# Tuning a nanobody against a UPF0033 domain-containing protein

Target, a UPF0033 domain-containing protein: MDQSFNFPKQSPETAGKDISDKKGNVLDLKGTPCPINYVKAKLFLENLEAGDNLQIILDEGEPIKNVPESLKNDGHKILSIEKTGEFYKVTVKKG

Starting nanobody (both chains numbered sequentially): DVQLQASGGGSVQAGGSLRLSCVASQNLSDFFVLGWYRQVPGSQRERVALILDDNTAYAGSVEGRFTISRDNAKNSIYLQMNNLKPEDSAVYYCRAQRGNSYWGQGTQVTVSS

Backbone model:
Amino acid sequence: MDQSFNFPKQSPETAGKDISDKKGNVLDLKGTPCPINYVKAKLFLENLEAGDNLQIILDEGEPIKNVPESLKNDGHKILSIEKTGEFYKVTVKKG
Amino acid sequence: DVQLQASGGGSVQAGGSLRLSCVASQNLSDFFVLGWYRQVPGSQRERVALILDDNTAYAGSVEGRFTISRDNAKNSIYLQMNNLKPEDSAVYYCRAQRGNSYWGQGTQVTVSS
Repeated sequence: MDQSFNFPKQSPETAGKDISDKKGNVLDLKGTPCPINYVKAKLFLENLEAGDNLQIILDEGEPIKNVPESLKNDGHKILSIEKTGEFYKVTVKKG
Repeated sequence: DVQLQASGGGSVQAGGSLRLSCVASQNLSDFFVLGWYRQVPGSQRERVALILDDNTAYAGSVEGRFTISRDNAKNSIYLQMNNLKPEDSAVYYCRAQRGNSYWGQGTQVTVSS
């Protein structure tokens, strides 16, 4: 019963993301294989408003090769792809 | 079919807190997206919060004040609402989606100044 909330764990990344308490949406898909990672990203985006941003975290390999392309084909805009250590941060604008 | 039962609404003064609960008749782990929506009479239902795995999204008007969570062992979705404002008054609905969407019947929240 220790889960009274399911807060996004605030990252202590120098509080860089913490500076914006109402910072945008994050979807962590590390460890999630294709095509399930795409299905989750697609459904999450469908539940956002047009113009909302979503930062998706993906593994290297098939996830980063396939998920951004599939989301672009769905009508979303890939704003940036940034490698962070052994994974990628993809910023997507909901179409 | 899954049935969702929302509760925890009520009347509270501005600045107060409420915690909404939504109990599902089936395992919540079978659903991809869980969420809370709200509706005032004459308006469309709007998204308040959603959760997929441990990932959350909030309407801008509630970010920092509301927190969605879930407890799979209790088949429950929660919405902790802090620093409530009169404009938060609405009927709140929980939602579970795995392809089709399933909705609770709603619980009224009334915030007075």

Every structure and outcome here is a model's prediction, and none was measured in a lab.

## Round 1: I51W/N55D/T56W/Y58V

In the binder's CDR2, N55 lay against target V26, L27, D28 and F44 and hydrogen-bonded to the D28 backbone. T56 and Y58 only grazed the target, and I51 made no lasting contact.

With these mutations in the binder, predicted affinity fell sharply, and the starting design remained the baseline. The model could not place the variant reliably. An aspartate beside target D28 may have been repelled, though two bulky tryptophans could also have distorted the loop.

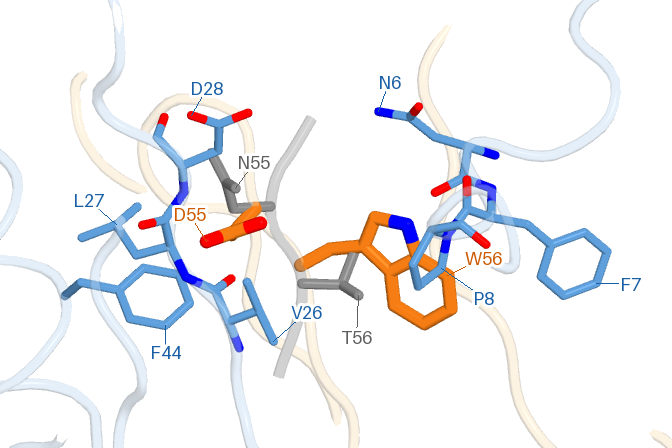
N55D and T56W overlaid on the earlier pose near target V26, L27, D28 and F44, with old side chains gray, new ones orange and target residues blue. In every panel, a dashed line is a polar contact in that particular model; the text goes by what most predictions agree on, which may be fewer bonds.

## Round 2: L50Y/Y58I

Binder L50, in CDR2, rested on F44 and N47 of a target helix, while Y58 brushed target N25.

The variant was predicted to be strongly affinity-lowering and was dropped. No trustworthy complex emerged. A rigid tyrosine ring may not have fit where leucine sat, but Y58I could have contributed.

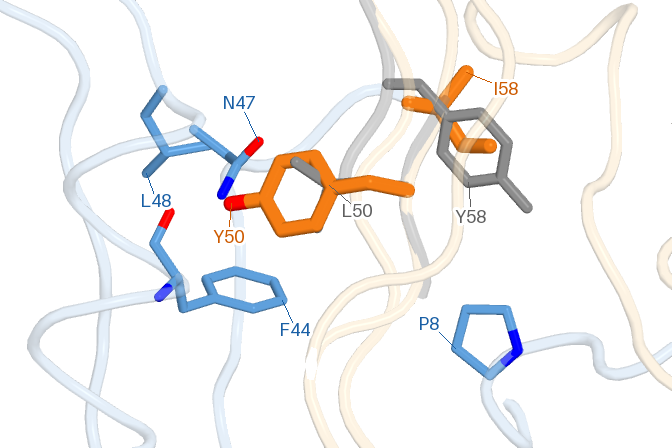
L50Y and Y58I overlaid on the earlier pose, with target P8, F44, N47 and L48.

## Round 3: L50K/L52G

These two binder leucines flanked target F44, with L50 also reaching N47 and L52 reaching K40.

The takeaway was much weaker predicted binding, with no change of baseline. The binder's position became uncertain. Trading one leucine for a charge and the other for no side chain probably stripped nonpolar cover from the F44 ring.

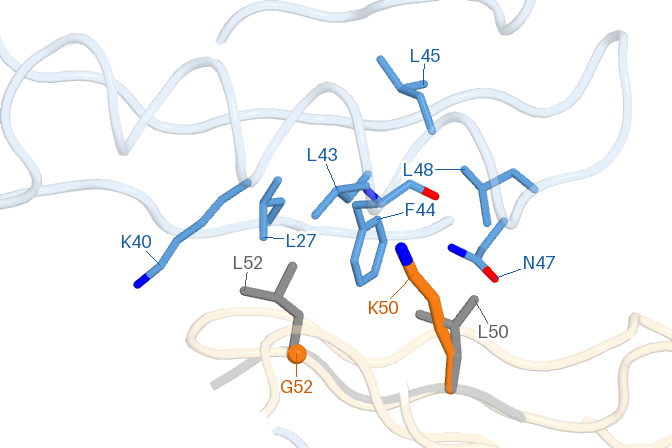
L50K and L52G overlaid on the earlier pose around target K40, F44 and N47.

## Round 4: Y58L/Q97E

Binder Y58 sat at the interface's edge, and Q97, in CDR3, hydrogen-bonded to target N47.

The pair left the modelled binder far less sticky and was discarded. There was no dependable pose to inspect. Glutamate lacks glutamine's hydrogen-bond donor, which might matter beside N47. However, every variant so far that replaced Y58 had fared badly, so a structural role for it was also possible.

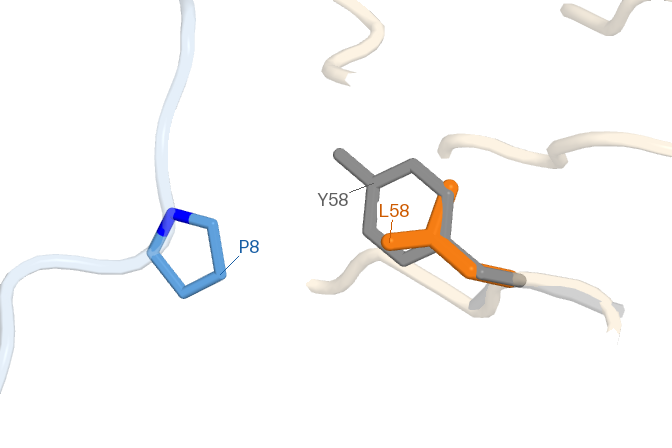
Y58L overlaid on the earlier pose, with target P8.

## Round 5: L50I/A57S

Binder L50 touched target F44 and N47, and A57, further along CDR2, touched N25 and F44.

The prediction classed this mutant as strongly affinity-enhancing, and it became the baseline. The pose shifted, with I50 keeping the leucine's partners and S57 hydrogen-bonding to N25 while staying against F44. Serine plausibly added a polar anchor with little extra bulk, though isoleucine's different shape may have helped too.

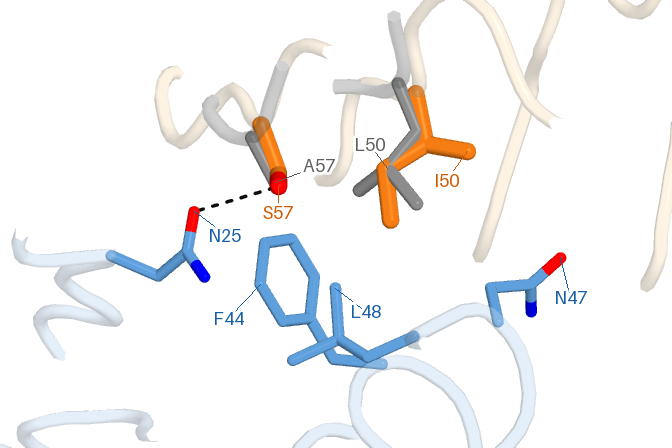
L50I and A57S with target N25, F44, N47 and L48.

## Round 6: S57R/R95Q

Binder S57 bridged target N25 and F44, while R95, in CDR3, hydrogen-bonded to target N47.

Once both were replaced, computed affinity dropped steeply, so the round 5 design stayed. The binder adopted a different pose. R57 still bonded to N25 but leaned on L48 instead of F44, and Q95 lost hold of the target. Arginine may have been too large at 57, or glutamine too short at 95.

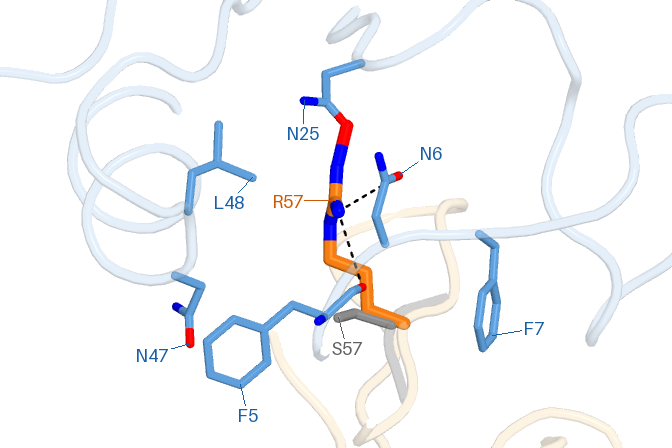
S57R near target N25, N47 and L48, with the old binder overlaid on the new pose.

## Round 7: F32G/L52V

Binder F32, in CDR1, covered target V39, K40 and L43, and L52 contacted K40 and F44.

The model marked this variant as heavily affinity-lowering, and it was set aside. Its binding geometry was unreliable. Both mutations shrank hydrophobic side chains, likely leaving gaps along the target helix.

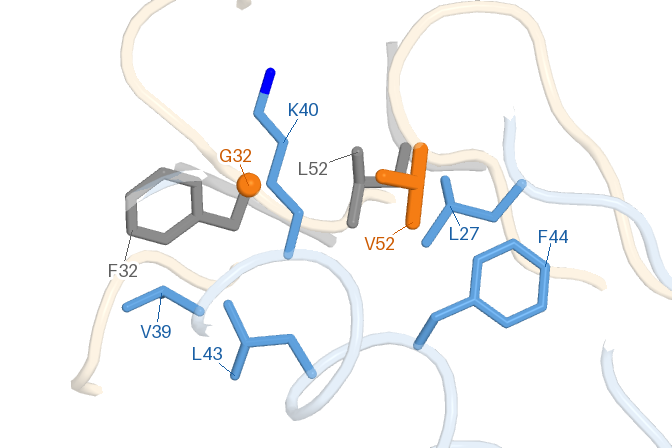
F32G and L52V with target V39, K40, L43 and F44.

## Round 8: F31L/I50L/Q97S/G99L

Binder I50 met target F44 and N47, and Q97 bonded to N47. Neither F31 in CDR1 nor G99 in CDR3 engaged the target consistently.

Predicted binding deteriorated badly, and the baseline stood. In a shifted pose, L31 reached K40 and L43, but L50 retained only F44, S97 merely skimmed N47 and L99 stayed clear. Binder F32 lost V39 and L43, and framework residue Y37 lost its bond to N47. Looser contact around N47 was a plausible cause.

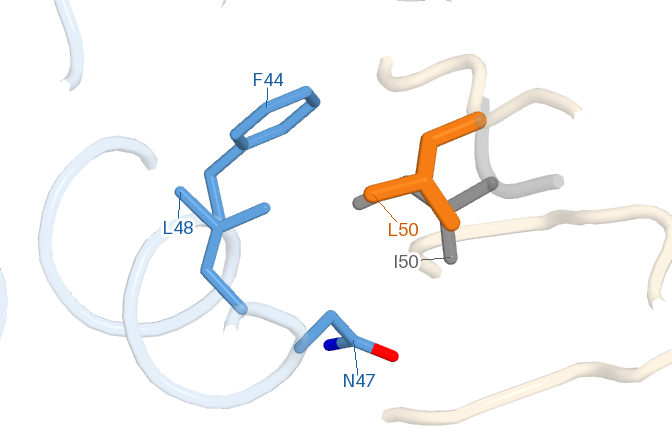
I50L with target F44, N47 and L48.

## Round 9: R95E/Q97E

Both of these CDR3 residues hydrogen-bonded to target N47.

The double glutamate made the binder far less sticky in the model and was not kept. No clear docking position survived. The mutations removed hydrogen-bond donors and put negative charge near target E46, either of which could have hurt.

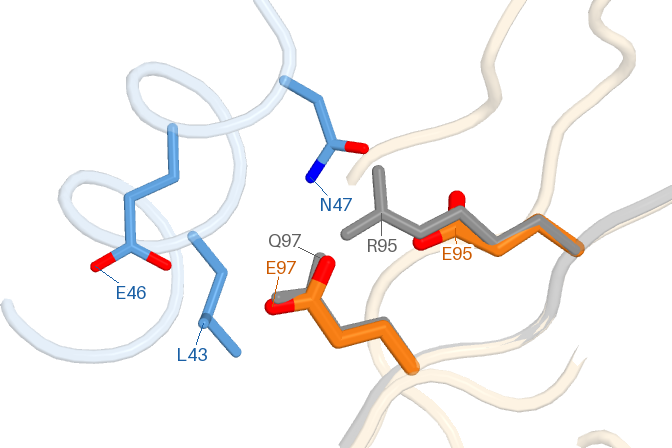
R95E and Q97E overlaid on the earlier pose, with target L43, E46 and N47.

## Round 10: F31L/V33L/L34T/T56P

In the binder's CDR1, V33 touched target L43, while F31 and L34 had no regular partners. T56 lightly brushed target F44.

This mutant's computed classification was affinity-enhancing, and all four mutations were carried forward. L33 spanned L43, F44 and N47, and L31 met I36 and K40. T34 stayed off the target, and P56 remained peripheral. Binder Q97 gained contact with L43, though F32 lost V39 and L43. The longer side chain at 33 probably filled space along the helix, but its effect was not isolated.

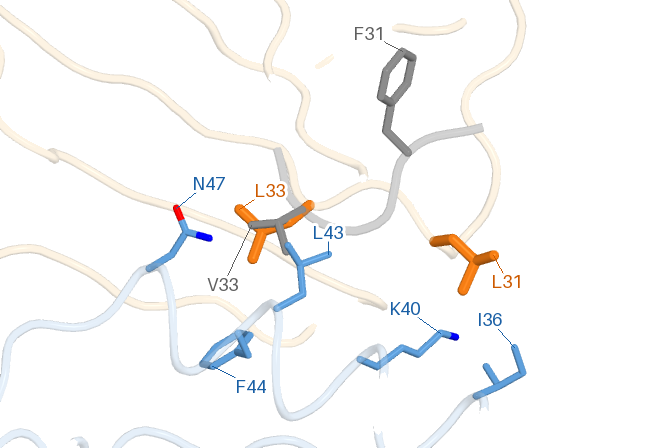
V33L and F31L with target I36, K40, L43, F44 and N47.

## Round 11: I50M/D54G

Binder I50 still sat against target F44 and N47, while D54, also in CDR2, had no stable contact.

With this pair installed, predicted affinity rose, giving a new baseline. M50 kept both partners and extended to L48, while G54 stayed off the target. Binder F32 picked up V39 and K40, L52 gained L27, and L31 let go of K40. Methionine's flexible reach likely suited this nonpolar patch, although glycine may also have eased the loop's turn.

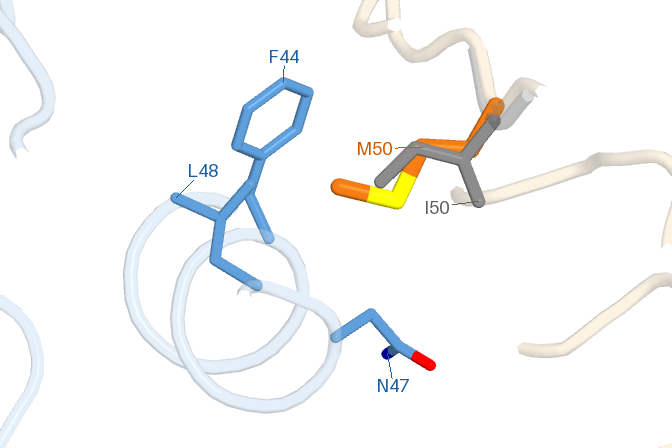
I50M with target F44, N47 and L48.

## Round 12: L33V/M50L/N55Y/Q97S

Binder L33, M50 and Q97 converged on target N47 and its helical neighbors, while N55 followed the V26 to D28 strand.

The variant was predicted to lower affinity greatly and was rejected. The pose moved. Y55 preserved the strand contacts, including the backbone bond, but V33 hardly reached N47, L50 kept only N47 and S97 disengaged. Binder Y37 and R47 lost their bonds to target N47. Binder R47 gained a salt bridge to target D52, and F32 traded V39 for L43 and F44, but this apparently could not offset the shorter side chains.

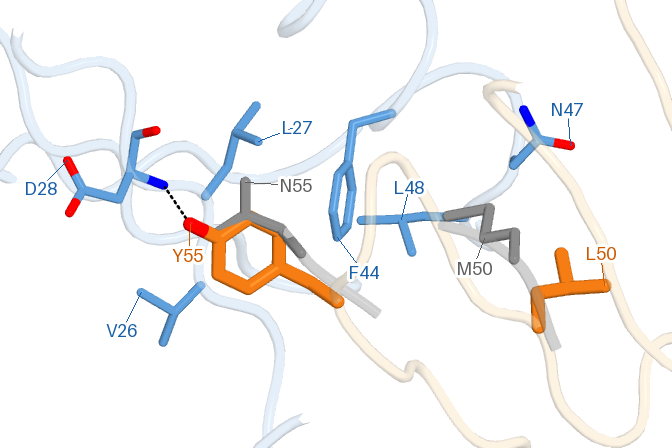
N55Y and M50L with target V26, L27, D28, F44, N47 and L48.

## Round 13: L52I/N55R

Binder L52 nestled among target L27, K40 and F44, and N55 held the D28 backbone.

The upshot was a large loss of predicted binding, so round 11 remained the baseline. The model settled on no convincing arrangement. Isoleucine branches closer to the backbone and might have fit poorly, or arginine might have crowded the strand despite D28's opposite charge.

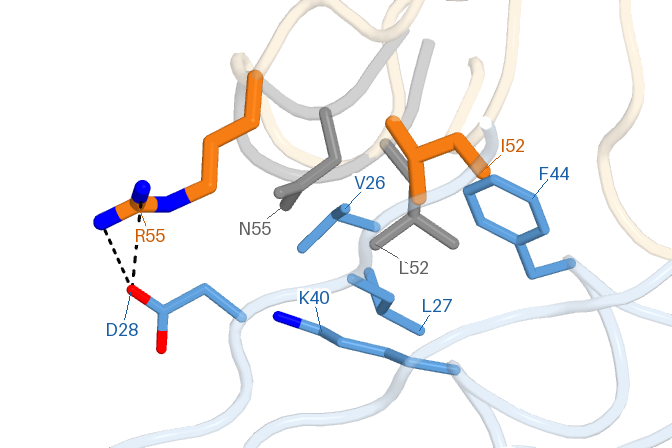
L52I and N55R with target V26, L27, D28, K40 and F44.

## Round 14: M50I/S57T

Binder M50 reached target F44, N47 and L48, while S57 bonded to N25 beside F44.

These mutations made the binder much less sticky by prediction and were abandoned. The pose was too uncertain to interpret. Isoleucine had served at 50 in earlier baselines, which cast suspicion on threonine's extra methyl group, although the surrounding sequence had since changed.

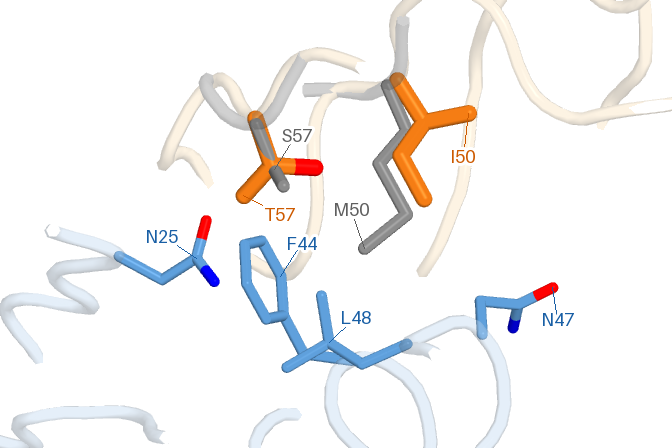
M50I and S57T overlaid on the earlier pose, with target N25, F44, N47 and L48.

## Round 15: M50L/L52W

Binder M50 and L52 shared target F44, with M50 extending toward L48 and L52 toward L27 and K40.

The model classified the mutant as strongly affinity-reducing, and it went no further. No credible complex formed. Tryptophan may have overfilled the space at 52, while leucine may have given up methionine's reach.

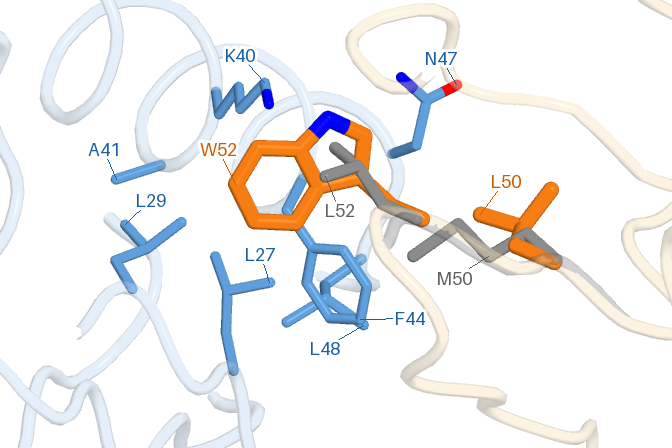
M50L and L52W overlaid on the earlier pose near target L27, K40, F44 and L48.

## Round 16: L33V/M50L/P56T/S57H

Binder L33, M50 and S57 all bore on target F44, which P56 only skimmed.

With the four mutations in place, expected affinity plunged, and the baseline held. The binder could not be positioned with confidence. Three mutations restored starting residues, likely surrendering earlier gains, and histidine may have been too bulky beside target N25.

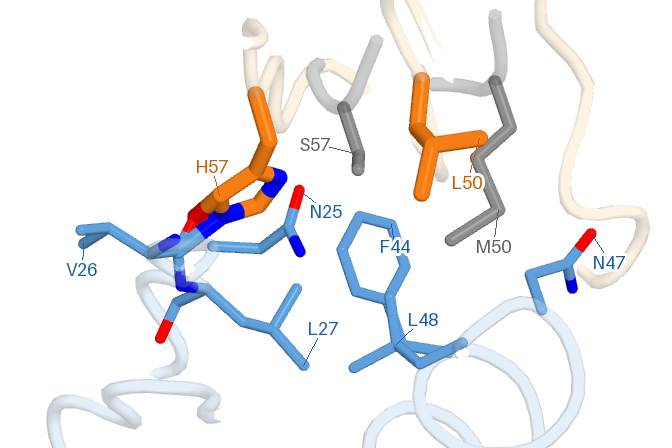
S57H and M50L with target N25, F44, N47 and L48.

## Round 17: M50L/L52E

Binder M50 and L52 covered a largely nonpolar patch including target L27, F44 and L48, with K40 alongside.

This variant was computed to be severely affinity-lowering and was not adopted. Its placement was unresolved. Glutamate could in principle pair with K40, but burying a charge beside L27 and F44 probably cost more, and M50L may have added to the loss.

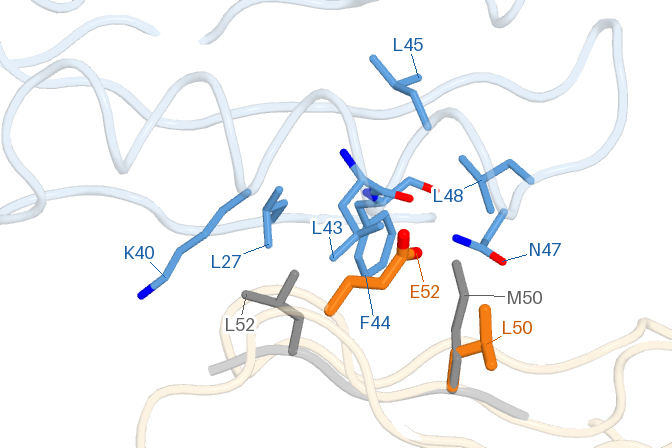
M50L and L52E overlaid on the earlier pose near target L27, K40, F44 and L48.

## Round 18: F32K/L33D/S57T/R98V

Binder F32 and L33 lined the target helix from I36 to N47. S57 bonded to target N25, and R98, in CDR3, grazed I36 and L43.

Predicted binding worsened dramatically, leaving the baseline intact. The model offered no reliable pose. Two charges facing a mostly hydrophobic surface were the likeliest problem, though S57T had also appeared in round 14's loss.

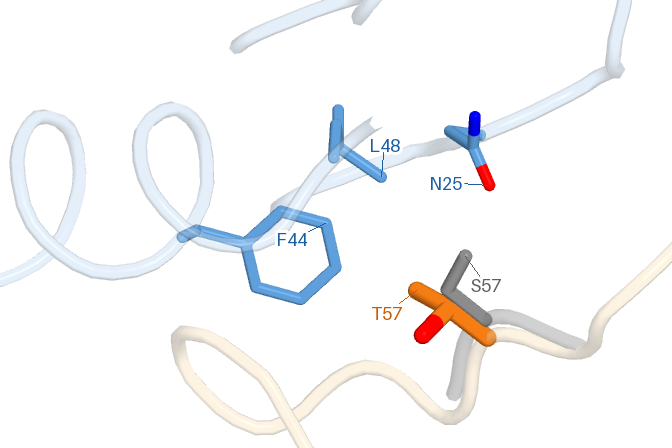
S57T overlaid on the earlier pose, with target N25, F44 and L48.

## Round 19: M50Y/S57I

Binder M50 and S57 both adjoined target F44, with the serine's hydroxyl within bonding reach of N25.

The pair rendered the modelled binder far less sticky and was dropped. Its orientation on the target was unclear. Isoleucine has no hydroxyl to offer N25, and tyrosine may have crowded position 50, as suspected in round 2.

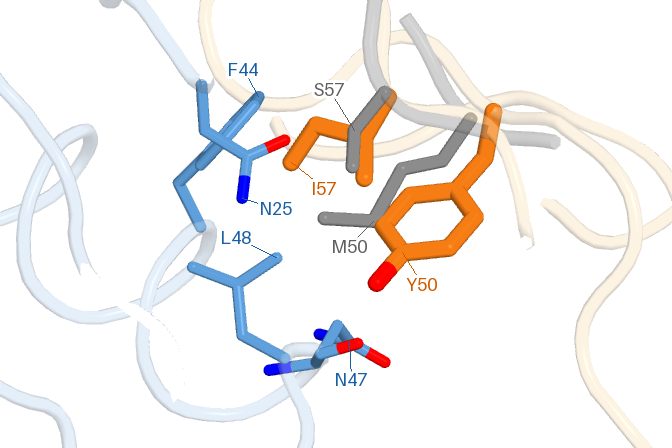
M50Y and S57I overlaid on the earlier pose, with target N25, F44, N47 and L48.

## The resulting design

The best design came from round 11 and carried F31L/V33L/L34T/L50M/D54G/T56P/A57S. Its modelled interface was confident, and it was predicted to bind far better than the start.

Final sequence: DVQLQASGGGSVQAGGSLRLSCVASQNLSDLFLTGWYRQVPGSQRERVAMILDGNPSYAGSVEGRFTISRDNAKNSIYLQMNNLKPEDSAVYYCRAQRGNSYWGQGTQVTVSS

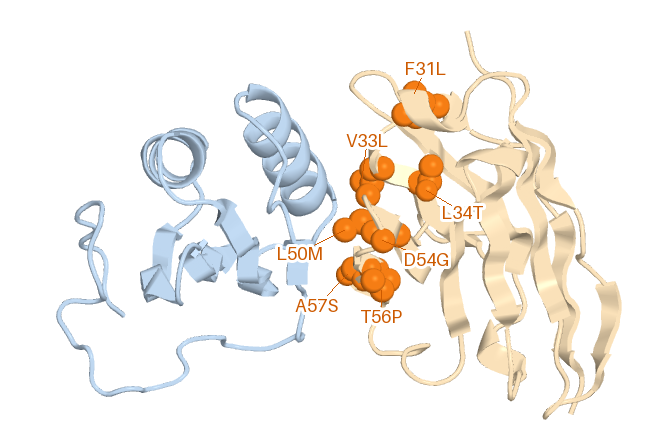
The final complex, with the target pale blue, the binder pale orange and side chains that differ from the start as orange spheres.

## What this target wants

The predictions favor hydrophobic coverage of the target helix from I36 to N47 and of neighboring L48. Binder F32 covered I36, V39 and K40, L33 spanned L43, F44 and N47, flexible M50 reached L48, and L52 fit between L27, K40 and F44.

They also favor polar anchors around that patch. Binder Y37, R95 and Q97 hydrogen-bonded to target N47, and binder R47 bonded to its backbone. D53 formed a salt bridge with target K40, N55 held the D28 backbone, and a small serine at 57 bonded to N25.

Because mutations always came in groups, single-position preferences remain inferences. Still, the predictions argue against charges at binder positions 32, 33, 50 and 52, aromatic rings at 50, and replacing leucine at 52. They also disfavor anything larger than serine at 57, and shorter or acidic side chains at 95 and 97.